Scientist: This site on a diguanylate cyclase from an unclassified Gemmatimonadota bacterium combines a greasy patch with charged side chains and exposed backbone. A binder has to cover the first while finding partners for the rest. We begin with a 94-residue helical minibinder.

Target: MTRSRCIYLDIDHFKQYNDKNGHAEGDAVLVKMARFLMRHVRAEEAVVRVGDDEFLVVLCNSDEDQTEHVVARLSAAAPTSAPVPFSMGWAARRNGETFENTVVRADHQLLAVRVDERRDLQKRRKKARPR

Starting binder: RESFVEFILSALREIQNVPISREAFLEQLRRIDDFQSQGPPPDVTLEELRELAEKLRSSFESLRESGELSEAKEILFTIAEFVVRSQAARLASQ

Folding the sequences together gives this model.
């Protein structure tokens, strides 16, 4: 219950986004992604960018159910509020485990948080079939 | 250059011998995040970043062996090393 928990996230297809839109737009996406994450965690929990398109959420003083609720909330909010699609995994630190290995386990559990093609930001009535 | 490396290590050393409050822990994570966002000073080389990562690893292992490693400190050292290696990888790709 008091052991640290982490959520590991990466942005889906970030290199492709940069190639299409330029690095300035990619940097803006990174800022928007950090803001999206911070809105869905407590003030006492940290969002840290750990790579070019990778983020770590460190959950302090959280119980296990609370971590799963954060993951579920992020997944539910992403289609309408996230700047781009992303994948995430999470892990709770096991007894005797290093925090580094906890992060590795979260990374190995990455699952796509995808929007339905009908829910994508694309213009469905102009380019896709009508409902 | 030496001031950049010593700045990072000094910040972590400030917490080595005292219990960390939750507020201090979160502040150190914000400092690490700021470093990732801003990057190293322009005169810092790839080798210096790799050396810093090795020093962070060595400091972490020394604290573990001495029994001075709390969970909060372990998290801070682990994340700092991730971020420094991320900055090194970025510099190497340029």
């Amino acid at each position: 219950m008091t052991r640290s928990r982490c959520i590991y996230l990466d942005i889906d297809h970030f290199k492709q986004y940069n190639d299409k839109n330029g690095h300035a737009e990619g940097d803006a996406v990174l800022v928007k992604m950090a803001r999206f994450l911070m809105r869905h965690v407590r003030a006492e929990e940290a969002v840290v960018r750990v790579g070019d398109d990778e983020f770590l959420v460190v959950l302090c003083n959280s119980d296990e159910d609370q971590t799963e609720h954060v993951v579920a909330r992020l997944s539910a909010a992403a289609p309408t509020s996230a700047p781009v699609p992303f994948s995430m995994g999470w892990a709770a630190r096991r007894n005797g485990e290093t925090f580094e290995n906890t992060v590795v386990r979260a990374d190995h559990q990455l699952l796509a948080v995808r929007v339905d093609e009908r829910r994508d930001l694309q213009k469905r009535r102009k380019k896709a079939r009508p409902r | 250059r030496e001031s950049f490396v010593e700045f990072i290590l000094s910040a972590l050393r400030e917490i080595q011998n005292v219990p960390i409050s939750r507020e201090a822990f979160l502040e150190q994570l914000r400092r690490i995040d700021d470093f990732q966002s801003q990057g190293p000073p322009p005169d810092v080389t790839l080798e210096e970043l790799r050396e810093l990562a090795e020093k962070l690893r060595s400091s972490f292992e020394s604290l573990r062996e001495s029994g001075e490693l709390s969970e909060a400190k372990e998290i801070l050292f682990t994340i700092a090393e991730f971020v420094v290696r991320s900055q090194a990888a970025r510099l190497a790709s340029q």

Colleague: All the structures and binding effects here are computed, and none is measured. In the starting model, binder helices 2 and 4 cover the target's Val48, Leu56 and Phe99, with polar contacts around them. Each mutant is compared with the best design so far, the parent sequence.

Scientist: Binder Thr45 sits in a loop, with no steady target contact. Does Thr45 to Ile strengthen the binder's hold?

Colleague: No, predicted binding gets far weaker, and the mutant has no reliable placement on the target. The contacts don't explain this. Threonine just before a helix often caps it with its hydroxyl, so isoleucine might unsettle the start of helix 3.

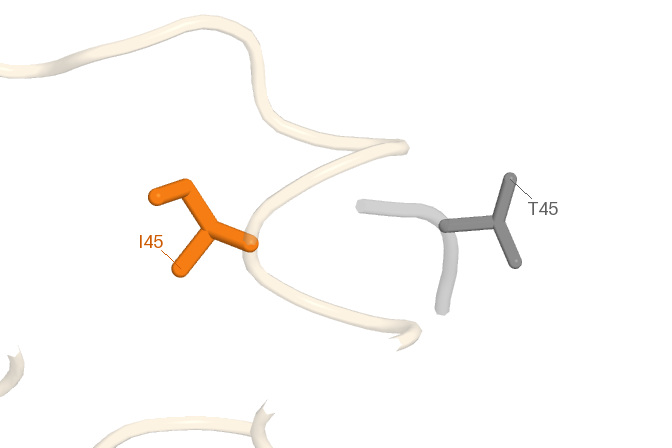
Binder Thr45 to Ile, with the old side chain gray and the new one orange; target residues, otherwise blue, are too distant to appear. The close-ups each come from a single predicted structure, whose polar contacts are dashed; the text goes by what most predictions agree on, which may be fewer bonds.

Scientist: Binder Arg50 and Lys55, in helix 3, also stay clear of the target. Any binding benefit from Arg50 to Gln with Lys55 to Val?

Colleague: No predicted benefit and no harm, so the parent sequence stays. Neither new side chain engages the target, which may be why losing both charges is tolerated.

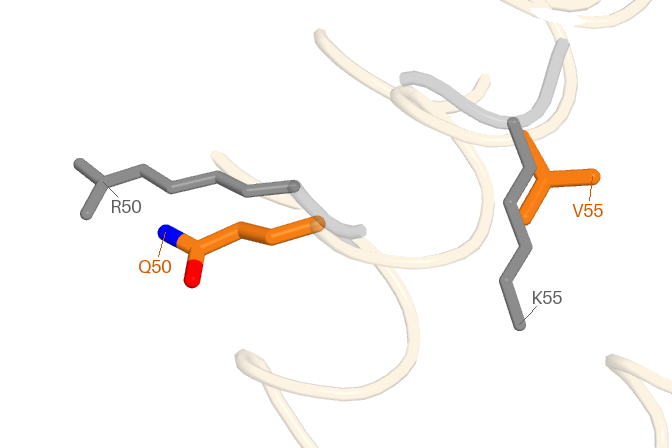
Binder Arg50 to Gln and Lys55 to Val, with no target residue nearby.

Scientist: Binder Arg22, in helix 2, rests against target Glu44. In helix 4, Glu71 hydrogen-bonds to target Ser4 and forms a salt bridge with Arg93, while binder Ile79 nestles against target Val48, Leu56 and Phe99. Do Arg22 to Gln, Glu71 to Met and Ile79 to Val leave binding unchanged?

Colleague: No, predicted binding drops sharply, and no dependable bound arrangement emerges. Methionine cannot reproduce glutamate's polar bonds, and valine may underfill the hydrophobic patch, but the three effects can't be separated.

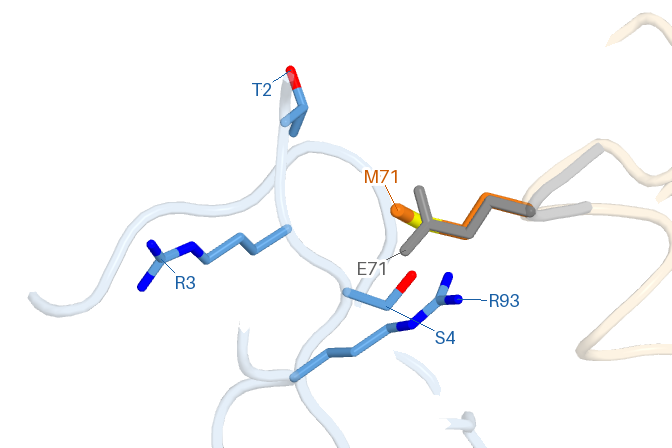
Binder Glu71 to Met beside target Thr2, Arg3, Ser4 and Arg93.

Scientist: Binder Gln36, in helix 2, contacts target Arg49 and hydrogen-bonds to the backbone of Gly51. Binder Arg64, in helix 3, grazes target Thr98. Which binds more tightly, the parent sequence or a mutant with Gln36 to Asn, Arg64 to Lys and Glu71 to Ile?

Colleague: The parent sequence, by a wide predicted margin. The mutant's position is uncertain. Both mutants that make binder position 71 hydrophobic fare badly, suggesting its polar bonds matter, though asparagine's shorter reach could also contribute.

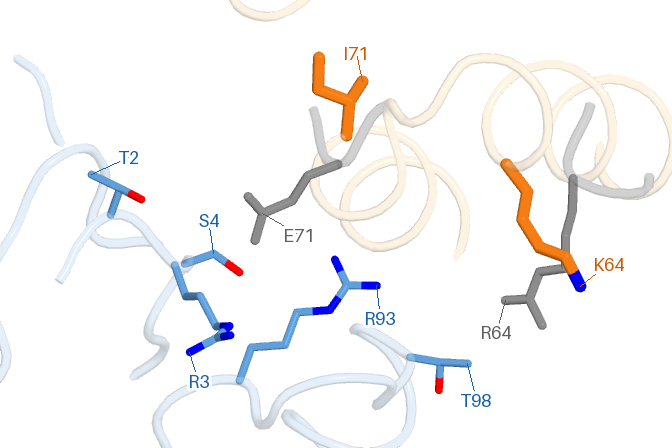
Binder Glu71 to Ile and Arg64 to Lys, with target Ser4, Arg93 and Thr98.

Scientist: Binder Pro19, in a loop, and Glu51, in helix 3, have no regular target partners. Is Pro19 to Asn with Glu51 to Lys bad news for binding?

Colleague: No, the prediction is good news, and this becomes the parent sequence. Neither new residue engages the target, but binder Phe82 gains contact with target Val50. A subtle shift in seating is possible, though neither change can take the credit alone.

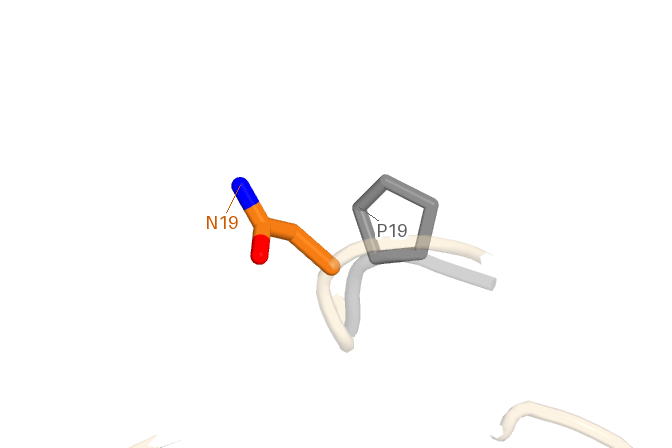
Binder Pro19 to Asn, with no target residue nearby.

Scientist: Binder Ala89, in helix 4, makes no lasting target contact. With Ala89 to Lys, would the binder hold on more firmly?

Colleague: Yes, more firmly in the model, and Lys89 is carried forward. It has no steady partner either, so direct contacts don't account for the gain.

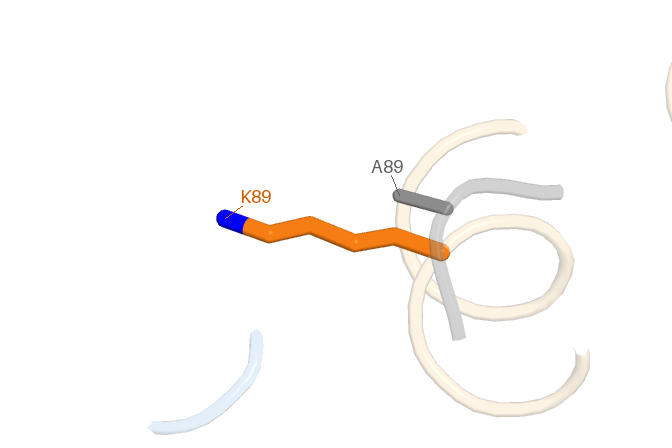
Binder Ala89 to Lys, with no target residue nearby.

Scientist: Binder Glu74, in helix 4, pairs with target Arg93, lies against Phe99 and hydrogen-bonds to its backbone. The binder's loop residue Ile20, like Lys55, is off the interface. Do Ile20 to Leu, Lys55 to Val and Glu74 to Asp strengthen the hold?

Colleague: Yes, predicted binding strengthens, and all three enter the parent sequence. Asp74 keeps those interactions and also meets target Thr98, as does binder Phe60, while binder Glu71 loses its salt bridge to Arg93. Leu20 and Val55 have no steady target contacts. The shorter acid may let the target loop sit closer, but its effect isn't isolated.

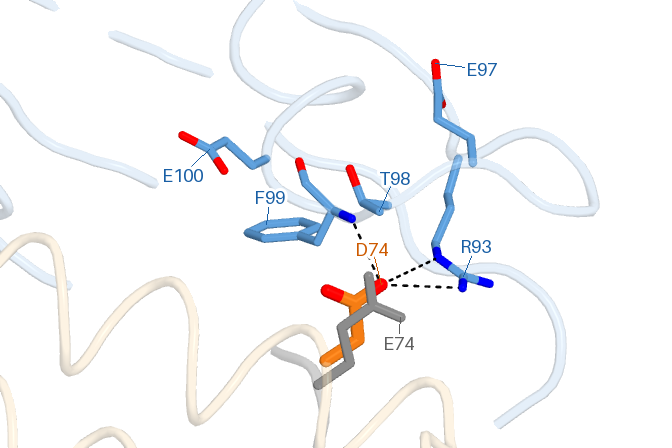
Binder Glu74 to Asp among target Arg93, Glu97, Thr98, Phe99 and Glu100.

Scientist: Binder Glu81, also in helix 4, has no consistent target partner. Any benefit from Glu81 to Arg?

Colleague: None. It's a severe predicted liability, leaving no trustworthy docking position. The contacts offer no explanation, though reversing the charge might disturb the binder's own basic residues, such as Arg85 a turn away.

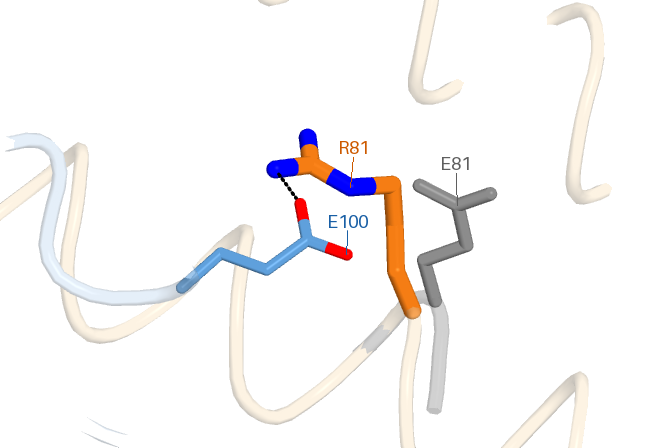
Binder Glu81 to Arg near target Glu100.

Scientist: Binder Glu48, in helix 3, and Glu68, in a loop, both lack steady target contacts. Does Glu48 to Gln with Glu68 to Arg leave binding unchanged?

Colleague: No, computed binding falls a long way. The binder sits differently, although neither new residue engages the target. The shift toward positive charge might favor another orientation, but either change could be responsible.

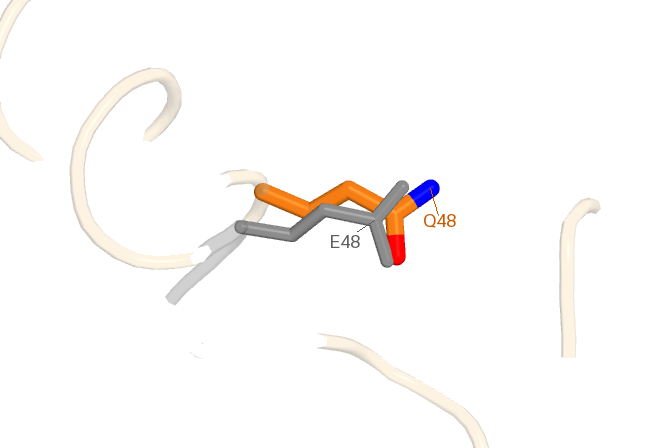
Binder Glu48 to Gln, with no target residue nearby.

Scientist: Take Thr45 to Ile, Glu48 to Gln and, in helix 4, Arg85 to Lys, all at binder positions without regular target partners. Does this mutant or the parent sequence bind more tightly?

Colleague: The parent sequence is predicted to, by far. The mutant can't be placed with confidence. Ile45 is a plausible culprit, since it harms the starting design on its own.

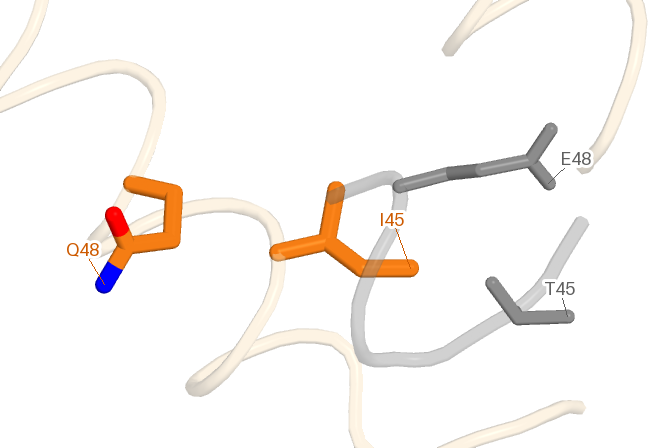
Binder Glu48 to Gln and Thr45 to Ile, with no target residue nearby.

Scientist: Is pairing Thr45 to Ile with Glu81 to Arg bad news, given that neither original binder residue holds the target?

Colleague: Yes, very bad news for predicted binding. Ile45 stays off the interface. Arg81 forms a salt bridge with target Glu100, but binder Arg57 loses its own bridge there. Binder Leu29 also leaves target Val48, and binder Asp33 loses its hydrogen bond to the backbone of target Arg49. The new bridge may simply displace an existing one while helix 2 loosens.

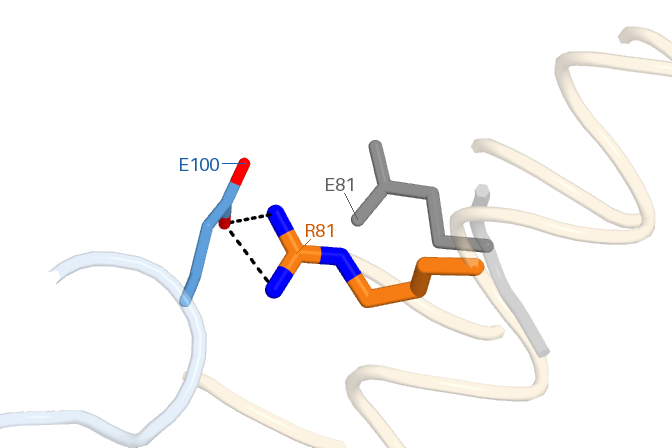
Binder Glu81 to Arg beside target Glu100.

Scientist: In the parent sequence, binder Asp33 on helix 2 makes that backbone bond and leans on target Val48. With Asp33 to Gln, would the hold be firmer?

Colleague: No, it's expected to be less firm. Gln33 instead touches target Met38 and Val47, bonding to the latter's backbone. Binder Leu26 gains target Cys60, but binder Leu29 loses Val48. The longer, neutral side chain seems to anchor the helix at a less useful point along the target strand.

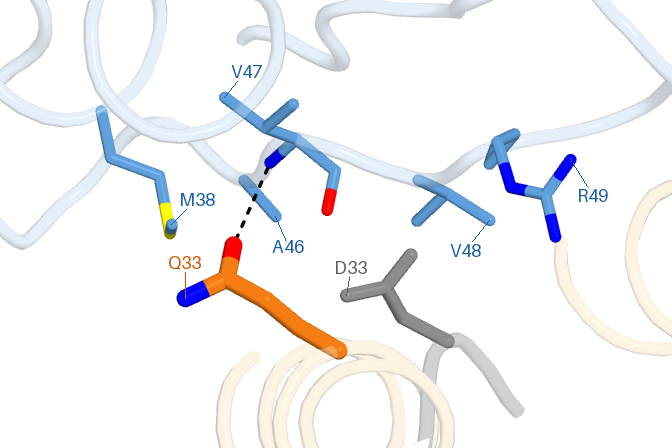
Binder Asp33 to Gln with target Met38, Ala46, Val47, Val48 and Arg49.

Scientist: Binder Thr45 still has no steady target contact. Does Thr45 to Ile alone strengthen binding in the current parent sequence?

Colleague: No, modelled binding is again far weaker, with no settled placement. The same loss in two backgrounds suggests a structural role for this threonine.

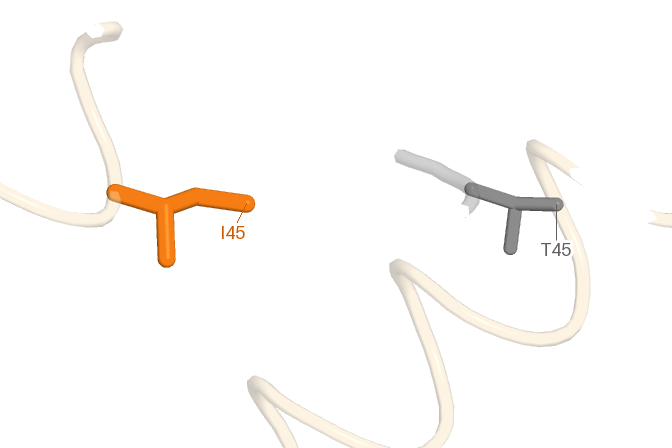
Binder Thr45 to Ile, with no target residue nearby.

Scientist: Any benefit from combining Glu48 to Gln, Glu68 to Arg and Glu81 to Arg, replacing three binder acids that lack target partners?

Colleague: None. The combination is a major predicted liability, and the bound arrangement is unresolved. Arg81 could be enough to cause that, although the other two changes are also harmful as a pair.

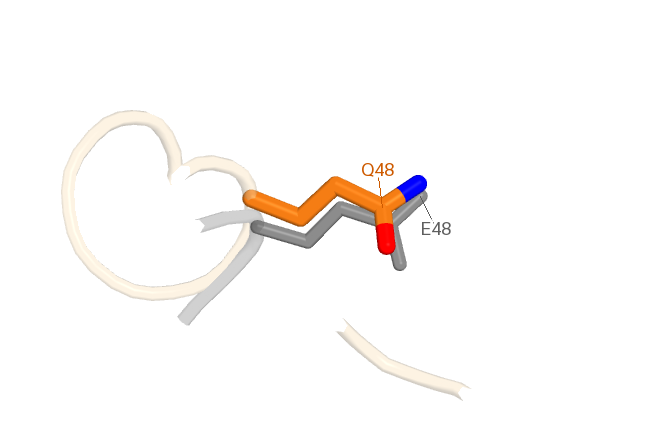
Binder Glu48 to Gln, with no target residue in view.

Scientist: Binder Ser10, in helix 1, is off the interface, like Glu48. Does Ser10 to Glu with Glu48 to Gln leave binding unchanged?

Colleague: Yes, about unchanged in the prediction, so the parent sequence stays. Neither new residue engages the target. Gln48 looks tolerable, which casts suspicion on Arg68 in their earlier pairing, though that change never appears alone.

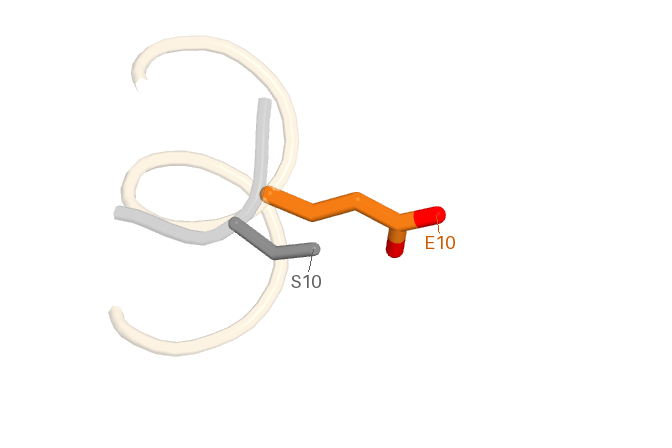
Binder Ser10 to Glu, with no target residue nearby.

Scientist: Return to binder Asp33, with its hold on target Val48 and the Arg49 backbone. Which binds more tightly, the Asp33 to Met mutant or the parent sequence?

Colleague: The parent sequence, by a large computed margin. Met33 lies against target Ala46 and Val48 without the backbone bond. Binder Gln36 and Ile75 gain target Val48 and Ser4, respectively, but binder Leu29 loses target Val48 and Val58, and binder Ile79 loses target Leu56. Greasy bulk apparently can't replace a short polar anchor, and may disrupt the neighboring packing.

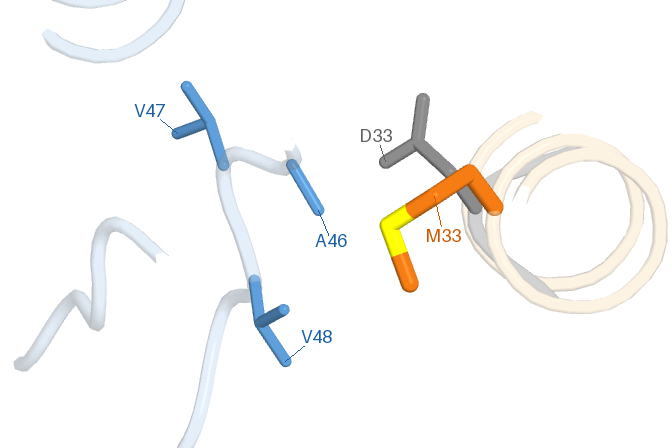
Binder Asp33 to Met beside target Ala46, Val47 and Val48.

Scientist: Which design comes out best overall?

Colleague: The one combining Pro19 to Asn, Ile20 to Leu, Glu51 to Lys, Lys55 to Val, Glu74 to Asp and Ala89 to Lys. Its predicted binding is far better than the starting design's, and its interface is modelled with confidence. Of those positions, only 74 steadily contacts the target.

Final binder: RESFVEFILSALREIQNVNLSREAFLEQLRRIDDFQSQGPPPDVTLEELRKLAEVLRSSFESLRESGELSEAKDILFTIAEFVVRSQAKRLASQ

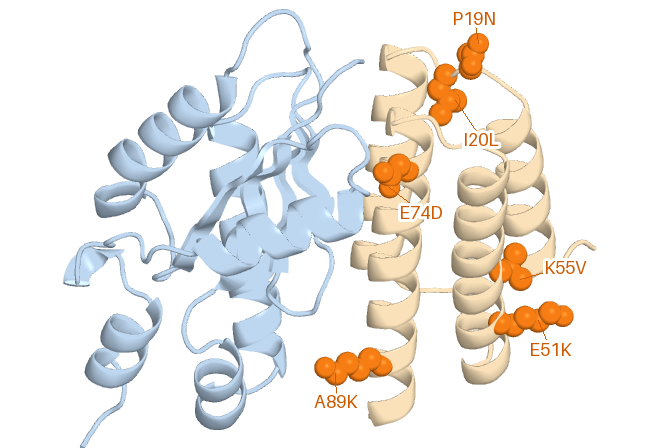
The final complex, with the target pale blue, the binder pale orange and side chains that differ from the start as orange spheres.

Scientist: So what does this target want from a binder?

Colleague: The predictions favor a hydrophobic center with well-placed polar anchors. On binder helix 2, Phe25 and Leu29 together cover target Ala46, Val48, Val58 and Cys60. On helix 4, Ile75, Thr78 and Ile79 gather around target Phe99, while binder Phe82 reaches target Val50, Leu56 and Val103. Most of these positions are never varied, so the case for them rests on modelled contacts.

Around that center, the favored binder has short acids at 33, for the target's Arg49 backbone, and at 74, for target Arg93 and the Phe99 backbone. It keeps Gln36 and Glu71 for hydrogen bonds to target Arg49 and Ser4, and Arg57 and Arg90 for salt bridges to target Glu100 and Asp52.

The predictions argue against longer neutral side chains at binder position 33, isoleucine at 45 and arginine at 81. Less certainly, because those changes come with others, they also disfavor hydrophobic residues at 71 and arginine at 68. They favor keeping Thr45 and Glu81 even though neither steadily touches the target.